# Redesigning a minibinder, side chain by side chain

Our target was methylated-DNA--protein-cysteine methyltransferase from Bacillota.

Target sequence: MNKTFYYETKIGKIGITEDGKAITNIYFGESPSKDINLIETPLLKEAYKQLQEYFHGKRKTFQLPLAPKGTDFQQKVWEALRKIPYGSTCSYKDVAIKIGNINACRAVGMANNRNPIPIIIPCHRVIGTNGKLVGYGGGLKIKEMLLKIENKD

Starting minibinder: MSKLEKRLKKLEEFLYKDYSKEELIEQLEFLRNIVGEDEVDYESMSKEELAEEVVKYFKVFAEENKDIRDILEKFEGQEAIEKLKKILNQ

The predicted pose of the binder on its target:
């Protein structure tokens, strides 16, 4: 049974959803779903704690159980994203190569755009080959803020 | 030809007939940004090539997104385009 709670953070309001065992979603602003069970659980509190530590530059990696929903291809992309280190970036082509399908850049871009657990699955660390910020589900301003947090040193 | 391929060909023909070259470029810039691709010189492409390129994006998207595939199979013309753009902006 999915449970959701909202938190105010330095990047704005976020929603976090869990399925009883693992985090499934992070939303920037309100969840698009009408049927939410608004309950703050111990797992949601822990996720919020880790996100706050990240926003304040005190955490570089997350120790949270994750269960993003998606196709086998999407899961491969999101798993590859999790391997991009804090403070590093790579291209959409780099991700396509890492998952063994160099011809899949457009599909990788789409999967990155549809990442259900942004920040923790670091889709913001994927940028254009020319270094430009392109495409981000939470908007380019949030992507800039996240990259700035990671590049403070 | 699969059902999806027939739908995509029909959409390509609609785009070629009903969109200007400028409108097709606008769609391609939107789609390119969704997937994080670098800039392309669309002005050097023919209108036929531009329409075909739009459909190539939707083919890729439909392979991994049931909602996009459903829209392509259920709707035609401008209505299909509007629904696809709405879902891609979510």
């Amino acid at each position: 049974m999915n449970k959701t709670f909202y938190y105010e953070t330095k990047i704005g309001k976020i929603g976090i959803t869990e399925d009883g065992k693992a985090i499934t979603n992070i939303y920037f602003g309100e969840s698009p779903s009408k049927d939410i069970n608004l309950i703050e659980t111990p797992l949601l509190k822990e996720a919020y704690k880790q996100l706050q530590e990240y926003f304040h530059g005190k955490r570089k990696t997350f120790q949270l159980p994750l269960a993003p929903k998606g196709t086998d291809f999407q899961q491969k992309v999101w798993e590859a994203l999790r391997k991009i280190p804090y403070g590093s970036t790579c291209s959409y082509k780099d991700v396509a190569i890492k998952i063994g399908n160099i011809n899949a850049c457009r599909a990788v871009g789409m999967a990155n755009n549809r990442n259900p657990i942004p920040i923790i699955i670091p889709c913001h660390r994927v940028i254009g080959t020319n270094g430009k910020l392109v495409g981000y589900g939470g908007g380019l301003k949030i992507k800039e803020m996240l990259l700035k947090i990671e590049n403070k040193d | 030809m699969s059902k999806l391929e027939k739908r995509l060909k029909k959409l390509e023909e609609f785009l070629y007939k009903d969109y200007s070259k400028e409108e097709l470029i606008e769609q391609l810039e939107f789609l390119r940004n969704i997937v994080g691709e670098d800039e392309v010189d669309y002005e050097s492409m023919s209108k036929e090539e531009l329409a075909e390129e739009v459909v190539k994006y939707f083919k890729v998207f439909a392979e991994e997104n049931k909602d996009i595939r459903d829209i392509l199979e259920k709707f035609e013309g401008q209505e299909a385009i509007e629904k696809l753009k709405k879902i891609l902006n979510q």

Nobody measured binding here: every structure and outcome was a computer prediction.

## 1. E64L/N65F

We began with E64L/N65F, and computed binding stayed about level. In binder helix 3, L64 gave up a hydrogen bond to target T71, kept F73 and reached A107. Next door, F65 settled against target Q74, M110 and R114, while binder D67 gained a salt bridge to R114. Perhaps the gains and the loss cancelled. The starting design remained the running best.

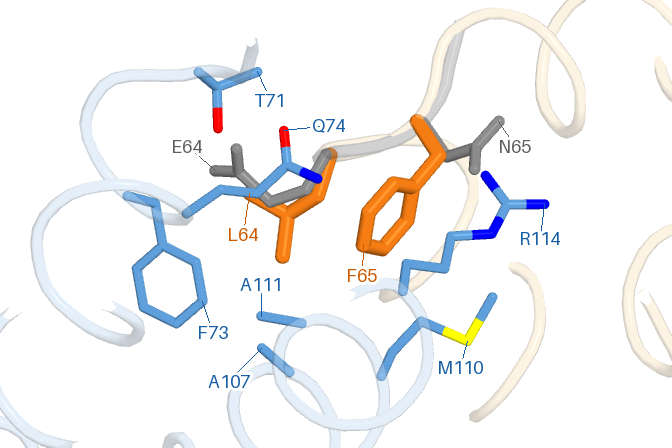
E64L/N65F near target T71, F73, M110 and R114, with old side chains gray, new ones orange and target residues blue. Only one of the repeated predictions is pictured each time, with dashes for its possible hydrogen bonds; only those that persist from model to model count as bonds in the text.

## 2. E37D

With E37D, computed binding went down. The binder's loop glutamate had lain against target R106 and formed a salt bridge with it. Aspartate is one carbon shorter, so reach may have mattered, but the variant could not be placed reliably. E37 stayed.

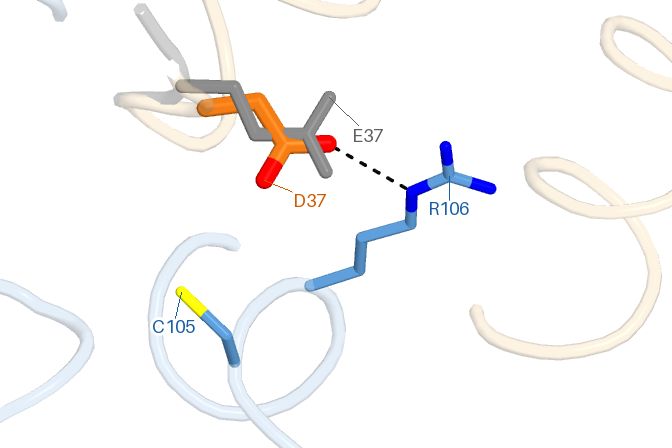
E37D beside target C105 and R106.

## 3. G36P

G36P, in the same loop, sent computed binding far down. Glycine had only grazed target Y92, G128 and V134, and the proline variant gave no dependable structure. Proline restricts the backbone, so it may have distorted the loop. It was dropped.

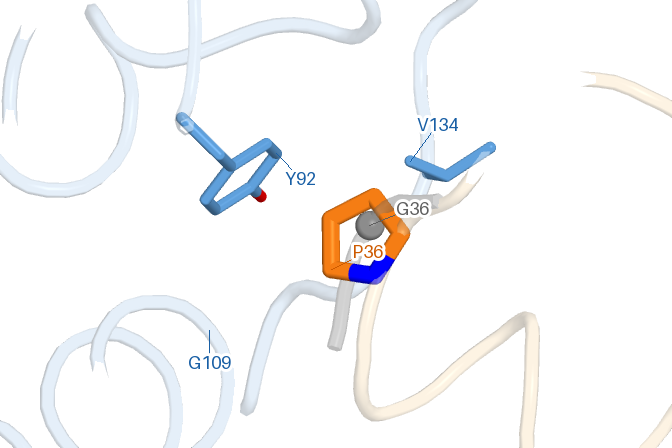
G36P with target Y92, G109 and V134.

## 4. Y57F

Next came Y57F in helix 3, and computed binding went up. Tyrosine had both rested against target R106 and hydrogen-bonded to it; phenylalanine kept only the packing. Notice that the hydrogen bond was dispensable, although the contacts did not explain why removing the hydroxyl helped. This became the running best.

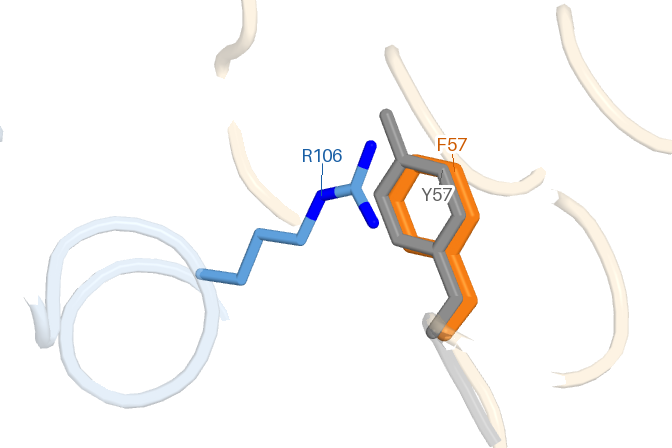
Y57F beside target R106.

## 5. F57Q/Q90H

For F57Q/Q90H, computed binding fell steeply. The pair removed the ring against target R106 and changed the binder's last residue, whose backbone had hydrogen-bonded to target R114. With both changed and the placement uncertain, we could blame neither alone. Neither was kept.

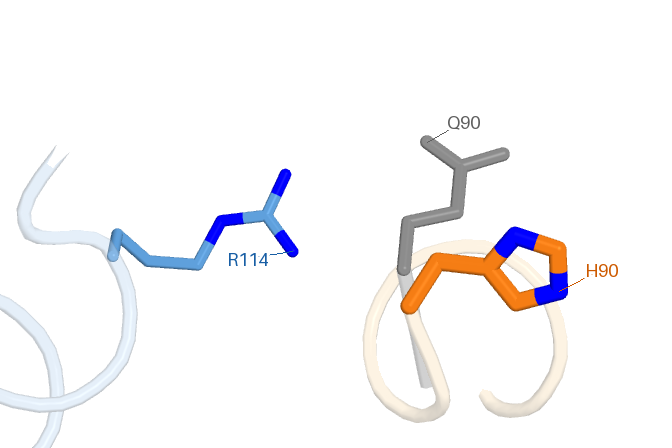
Q90H near target R114, with the variant laid onto the earlier design's pose.

## 6. F57L

F57L alone also drove computed binding far down. Leucine is hydrophobic too, but lacks the flat face that phenylalanine had offered target R106. No trustworthy complex emerged, so a need for an aromatic ring was only an inference. F57 stayed.

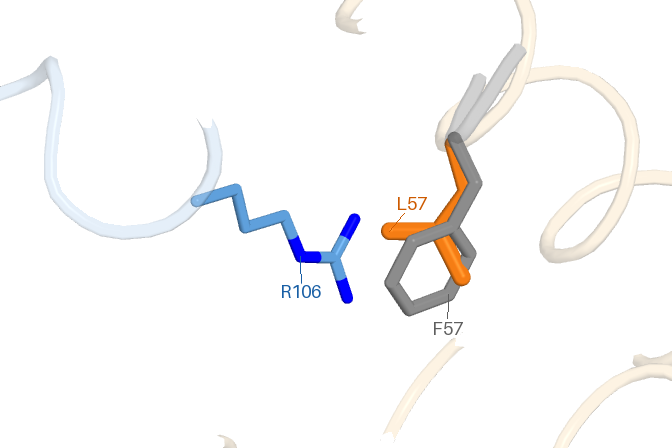
F57L next to target R106.

## 7. D38N/Q90I

After D38N/Q90I, computed binding dropped sharply. The binder's loop aspartate had nestled against target T129, hydrogen-bonding to its backbone and side chain; asparagine kept only the side-chain bond. Binder position 90 lost its backbone bond to target R114, and binder E64 its bond to target T71. Any of these losses could have contributed, and the pair was discarded.

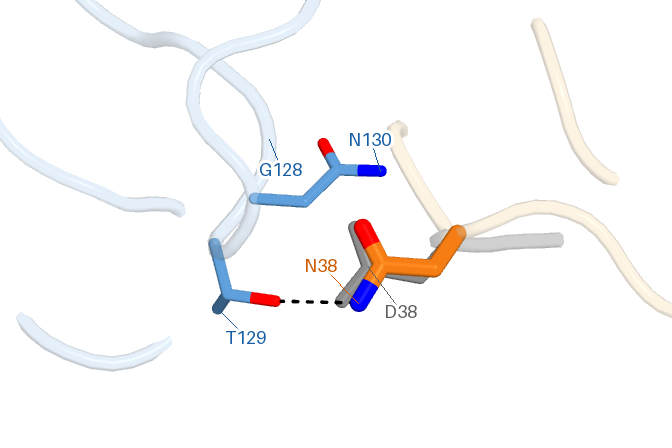
D38N alongside target G128, T129 and N130.

## 8. E64A

E64A brought computed binding down. Glutamate had hydrogen-bonded to target T71 and leaned on F73, whereas alanine merely brushed target Q74. Its methyl group was probably too small to replace those contacts, and the running best kept E64.

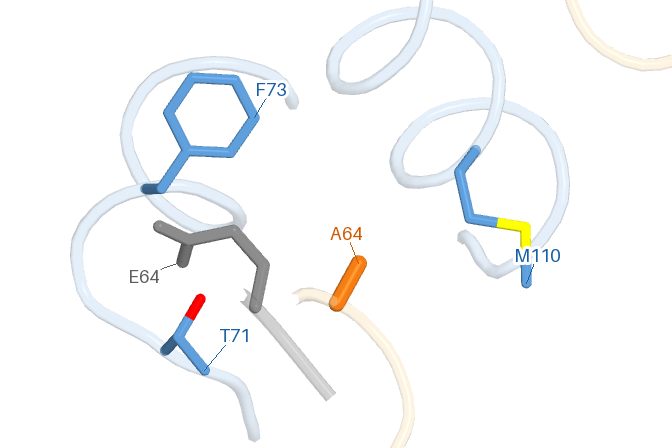
E64A with target T71, F73 and M110.

## 9. E39A/F57Y

Computed binding also went down with E39A/F57Y. Alanine removed the binder loop's salt bridge to target K132, and binder D38 lost its bond to the backbone of target T129. The restored tyrosine still lay against target R106. Undoing Y57F plausibly explained some of the decline, leaving the cost of E39A unclear. We carried neither forward.

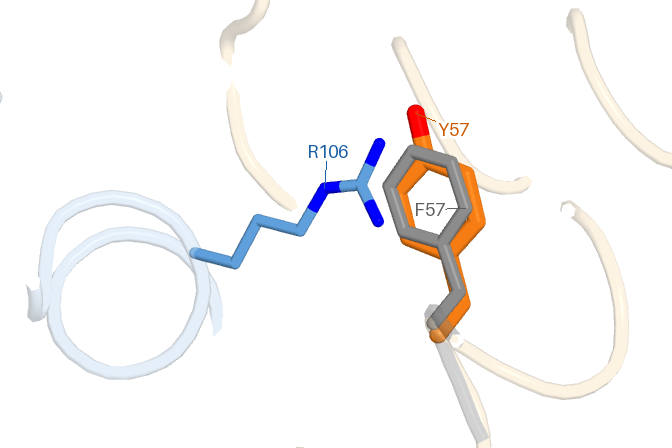
F57Y beside target R106.

## 10. D38Y/I68M

D38Y/I68M produced a large fall in computed binding. Yet Y38 kept hydrogen bonds to target T129 and added packing and a backbone bond at N130. Meanwhile, M68 in binder helix 4 lost isoleucine's faint contact with target M110, and binder E39 lost its salt bridge to target K132. Richer contacts at one position were evidently no guarantee, and the pair was set aside.

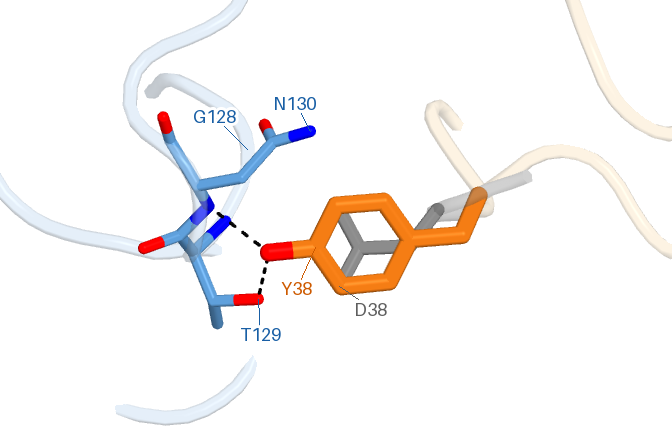
D38Y near target G128, T129 and N130.

## 11. F61L/E64Y

With F61L/E64Y, both in helix 3, computed binding rose. L61 preserved the contact with target M110. Y64 traded the hydrogen bond to target T71 for one to N101 and spread across F73, A104 and A107, a nonpolar patch that plausibly suited its ring.

Elsewhere, binder D38 and I68 gained packing against target G128 and M110, respectively, while binder N33, I34 and V60 loosened their hold on the target. Neither substitution could take sole credit, and both entered the running best.

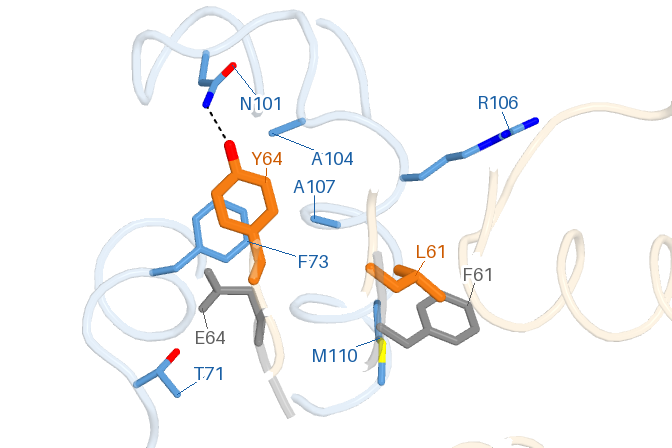
F61L/E64Y among target F73, N101, A104, A107 and M110.

## 12. V60D

V60D pushed computed binding up again. This helix 3 valine had only skimmed target N103, R106 and A107. Aspartate sat against R106 and formed a salt bridge, and binder E37 and L61 gained packing there too. Binder K56 came close to that same positive charge, but the attraction apparently outweighed the repulsion. We carried D60 forward.

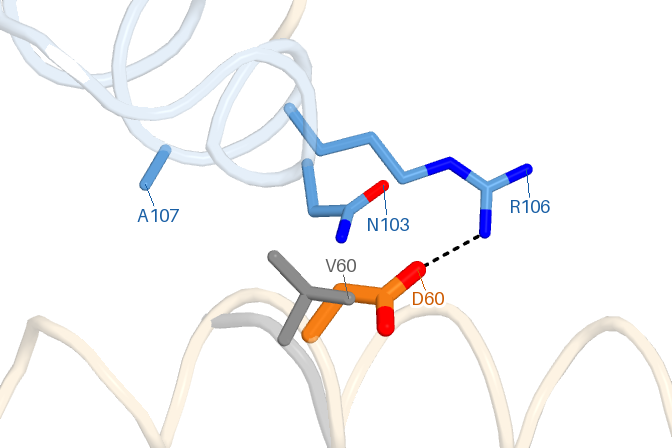
V60D with target N103, R106 and A107.

## 13. L88A

L88A, in helix 5, left computed binding essentially unchanged. Alanine lost leucine's packing against target M110 but kept the backbone hydrogen bond to target R114, suggesting that the larger side chain contributed little. The running best retained L88.

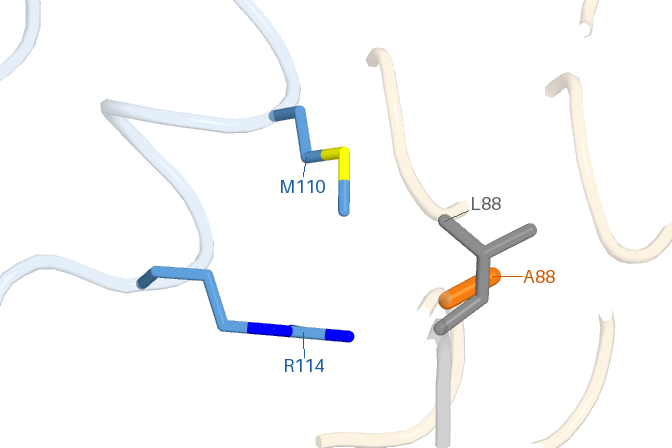
L88A near target M110 and R114.

## 14. N65Y

Then came N65Y, and computed binding climbed. In the loop after binder helix 3, asparagine had scarcely reached target M110. Tyrosine fitted against target F73, Q74, A107 and M110 and hydrogen-bonded to the backbone of A107 and A111, although binder E39 lost its salt bridge to target K132.

Recall that phenylalanine here had brought no gain. The hydroxyl may have made the difference, but that earlier variant also carried E64L in a different background. Y65 joined the running best.

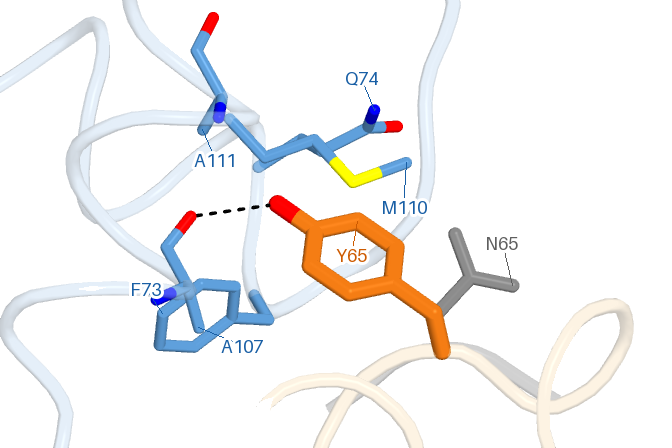
N65Y among target F73, Q74, A107, M110 and A111.

## 15. D60Y

D60Y took computed binding a long way down. Tyrosine still touched target R106, but the salt bridge was gone. Binder K56 no longer crowded that arginine, and binder E39 regained target K132, yet these changes did not compensate. Negative charge thus seemed to be what counted at position 60, and D60 stayed.

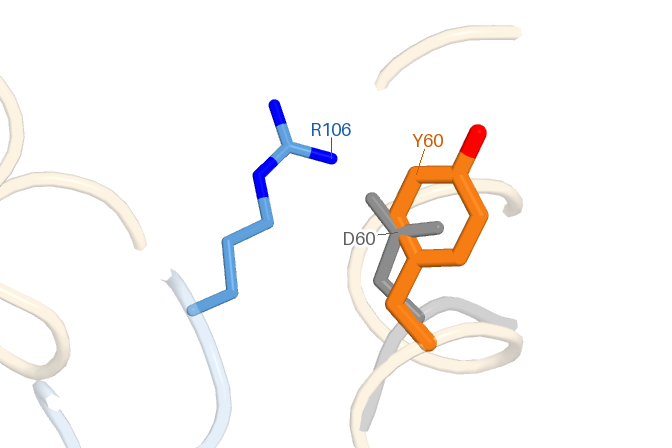
D60Y beside target R106.

## 16. G36M

With G36M, computed binding hardly moved. Where glycine had made only glancing contact, methionine reached target Y92, N112, N113, V134 and Y136, and binder I34 met target M110. The contacts did not explain the lack of gain. Bulk was tolerated, though, which fitted a backbone explanation for the proline result. G36 remained.

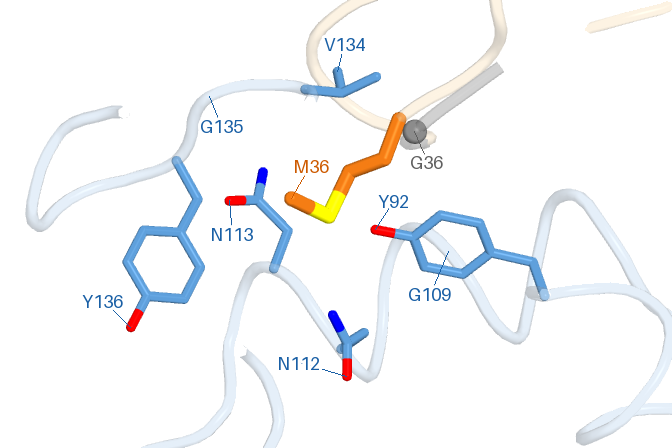
G36M among target Y92, N112, N113, V134 and Y136.

## 17. I34L/D38E

I34L/D38E raised computed binding. In binder helix 2, leucine turned marginal contacts into packing against target M110 and N113. The longer acid at position 38 shifted from target G128 and T129 to N130, hydrogen-bonding to its backbone and side chain. Binder I87 lost its backbone bond to target R114. Either substitution, or both, could have produced the gain, and both were kept.

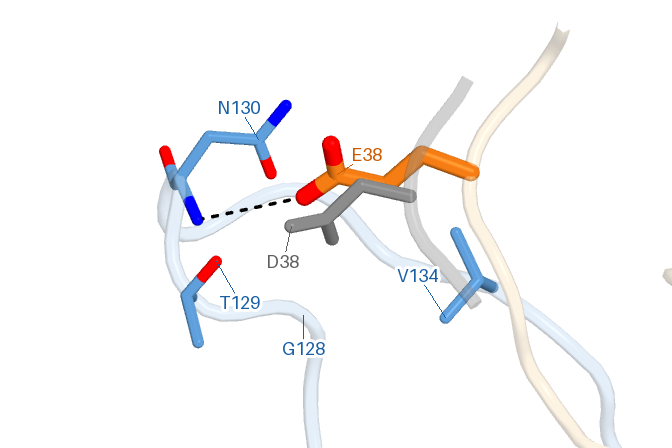
D38E with target G128, T129, N130 and V134.

## What this target wants from a binder

That last variant was the overall best. It carried I34L/D38E/Y57F/V60D/F61L/E64Y/N65Y, and its computed binding stood far above that of the starting design.

Final sequence: MSKLEKRLKKLEEFLYKDYSKEELIEQLEFLRNLVGEEEVDYESMSKEELAEEVVKFFKDLAEYYKDIRDILEKFEGQEAIEKLKKILNQ

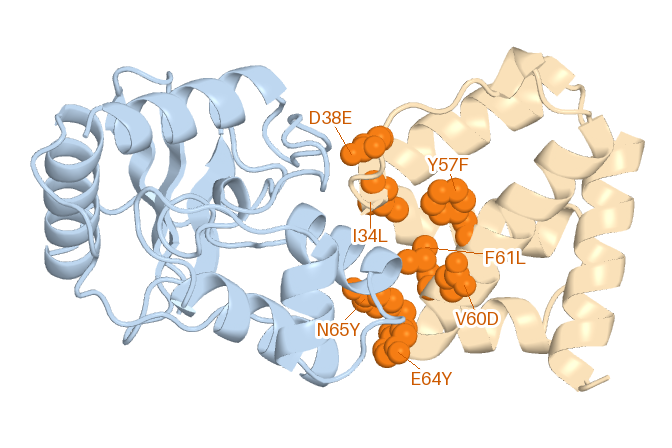
The whole final complex, with the target pale blue, the binder pale orange and side chains that differ from the start as orange spheres.

So what should we take away? First, the predictions favored surrounding target R106 with acids, at binder positions 37, 53 and 60, and with a phenylalanine at 57. Second, they favored covering the target surface around F73, A107 and M110: binder tyrosines at 64 and 65 combined packing with hydrogen bonds, while leucines at 34 and 61 met the methionine. Third, the best designs kept an acid at binder position 38, facing the target's T129 and N130. The choices at 34, 38, 61 and 64 rested on paired substitutions, so their separate value stayed uncertain.

As for what to avoid in the binder, the predictions argued against proline at 36, a shorter acid at 37, losing the ring at 57 or the charge at 60, and trimming 64 to alanine. Adding packing at 36 or removing it at 88 changed little. What they favored was chemistry matched to each patch of the target, more than contact for its own sake.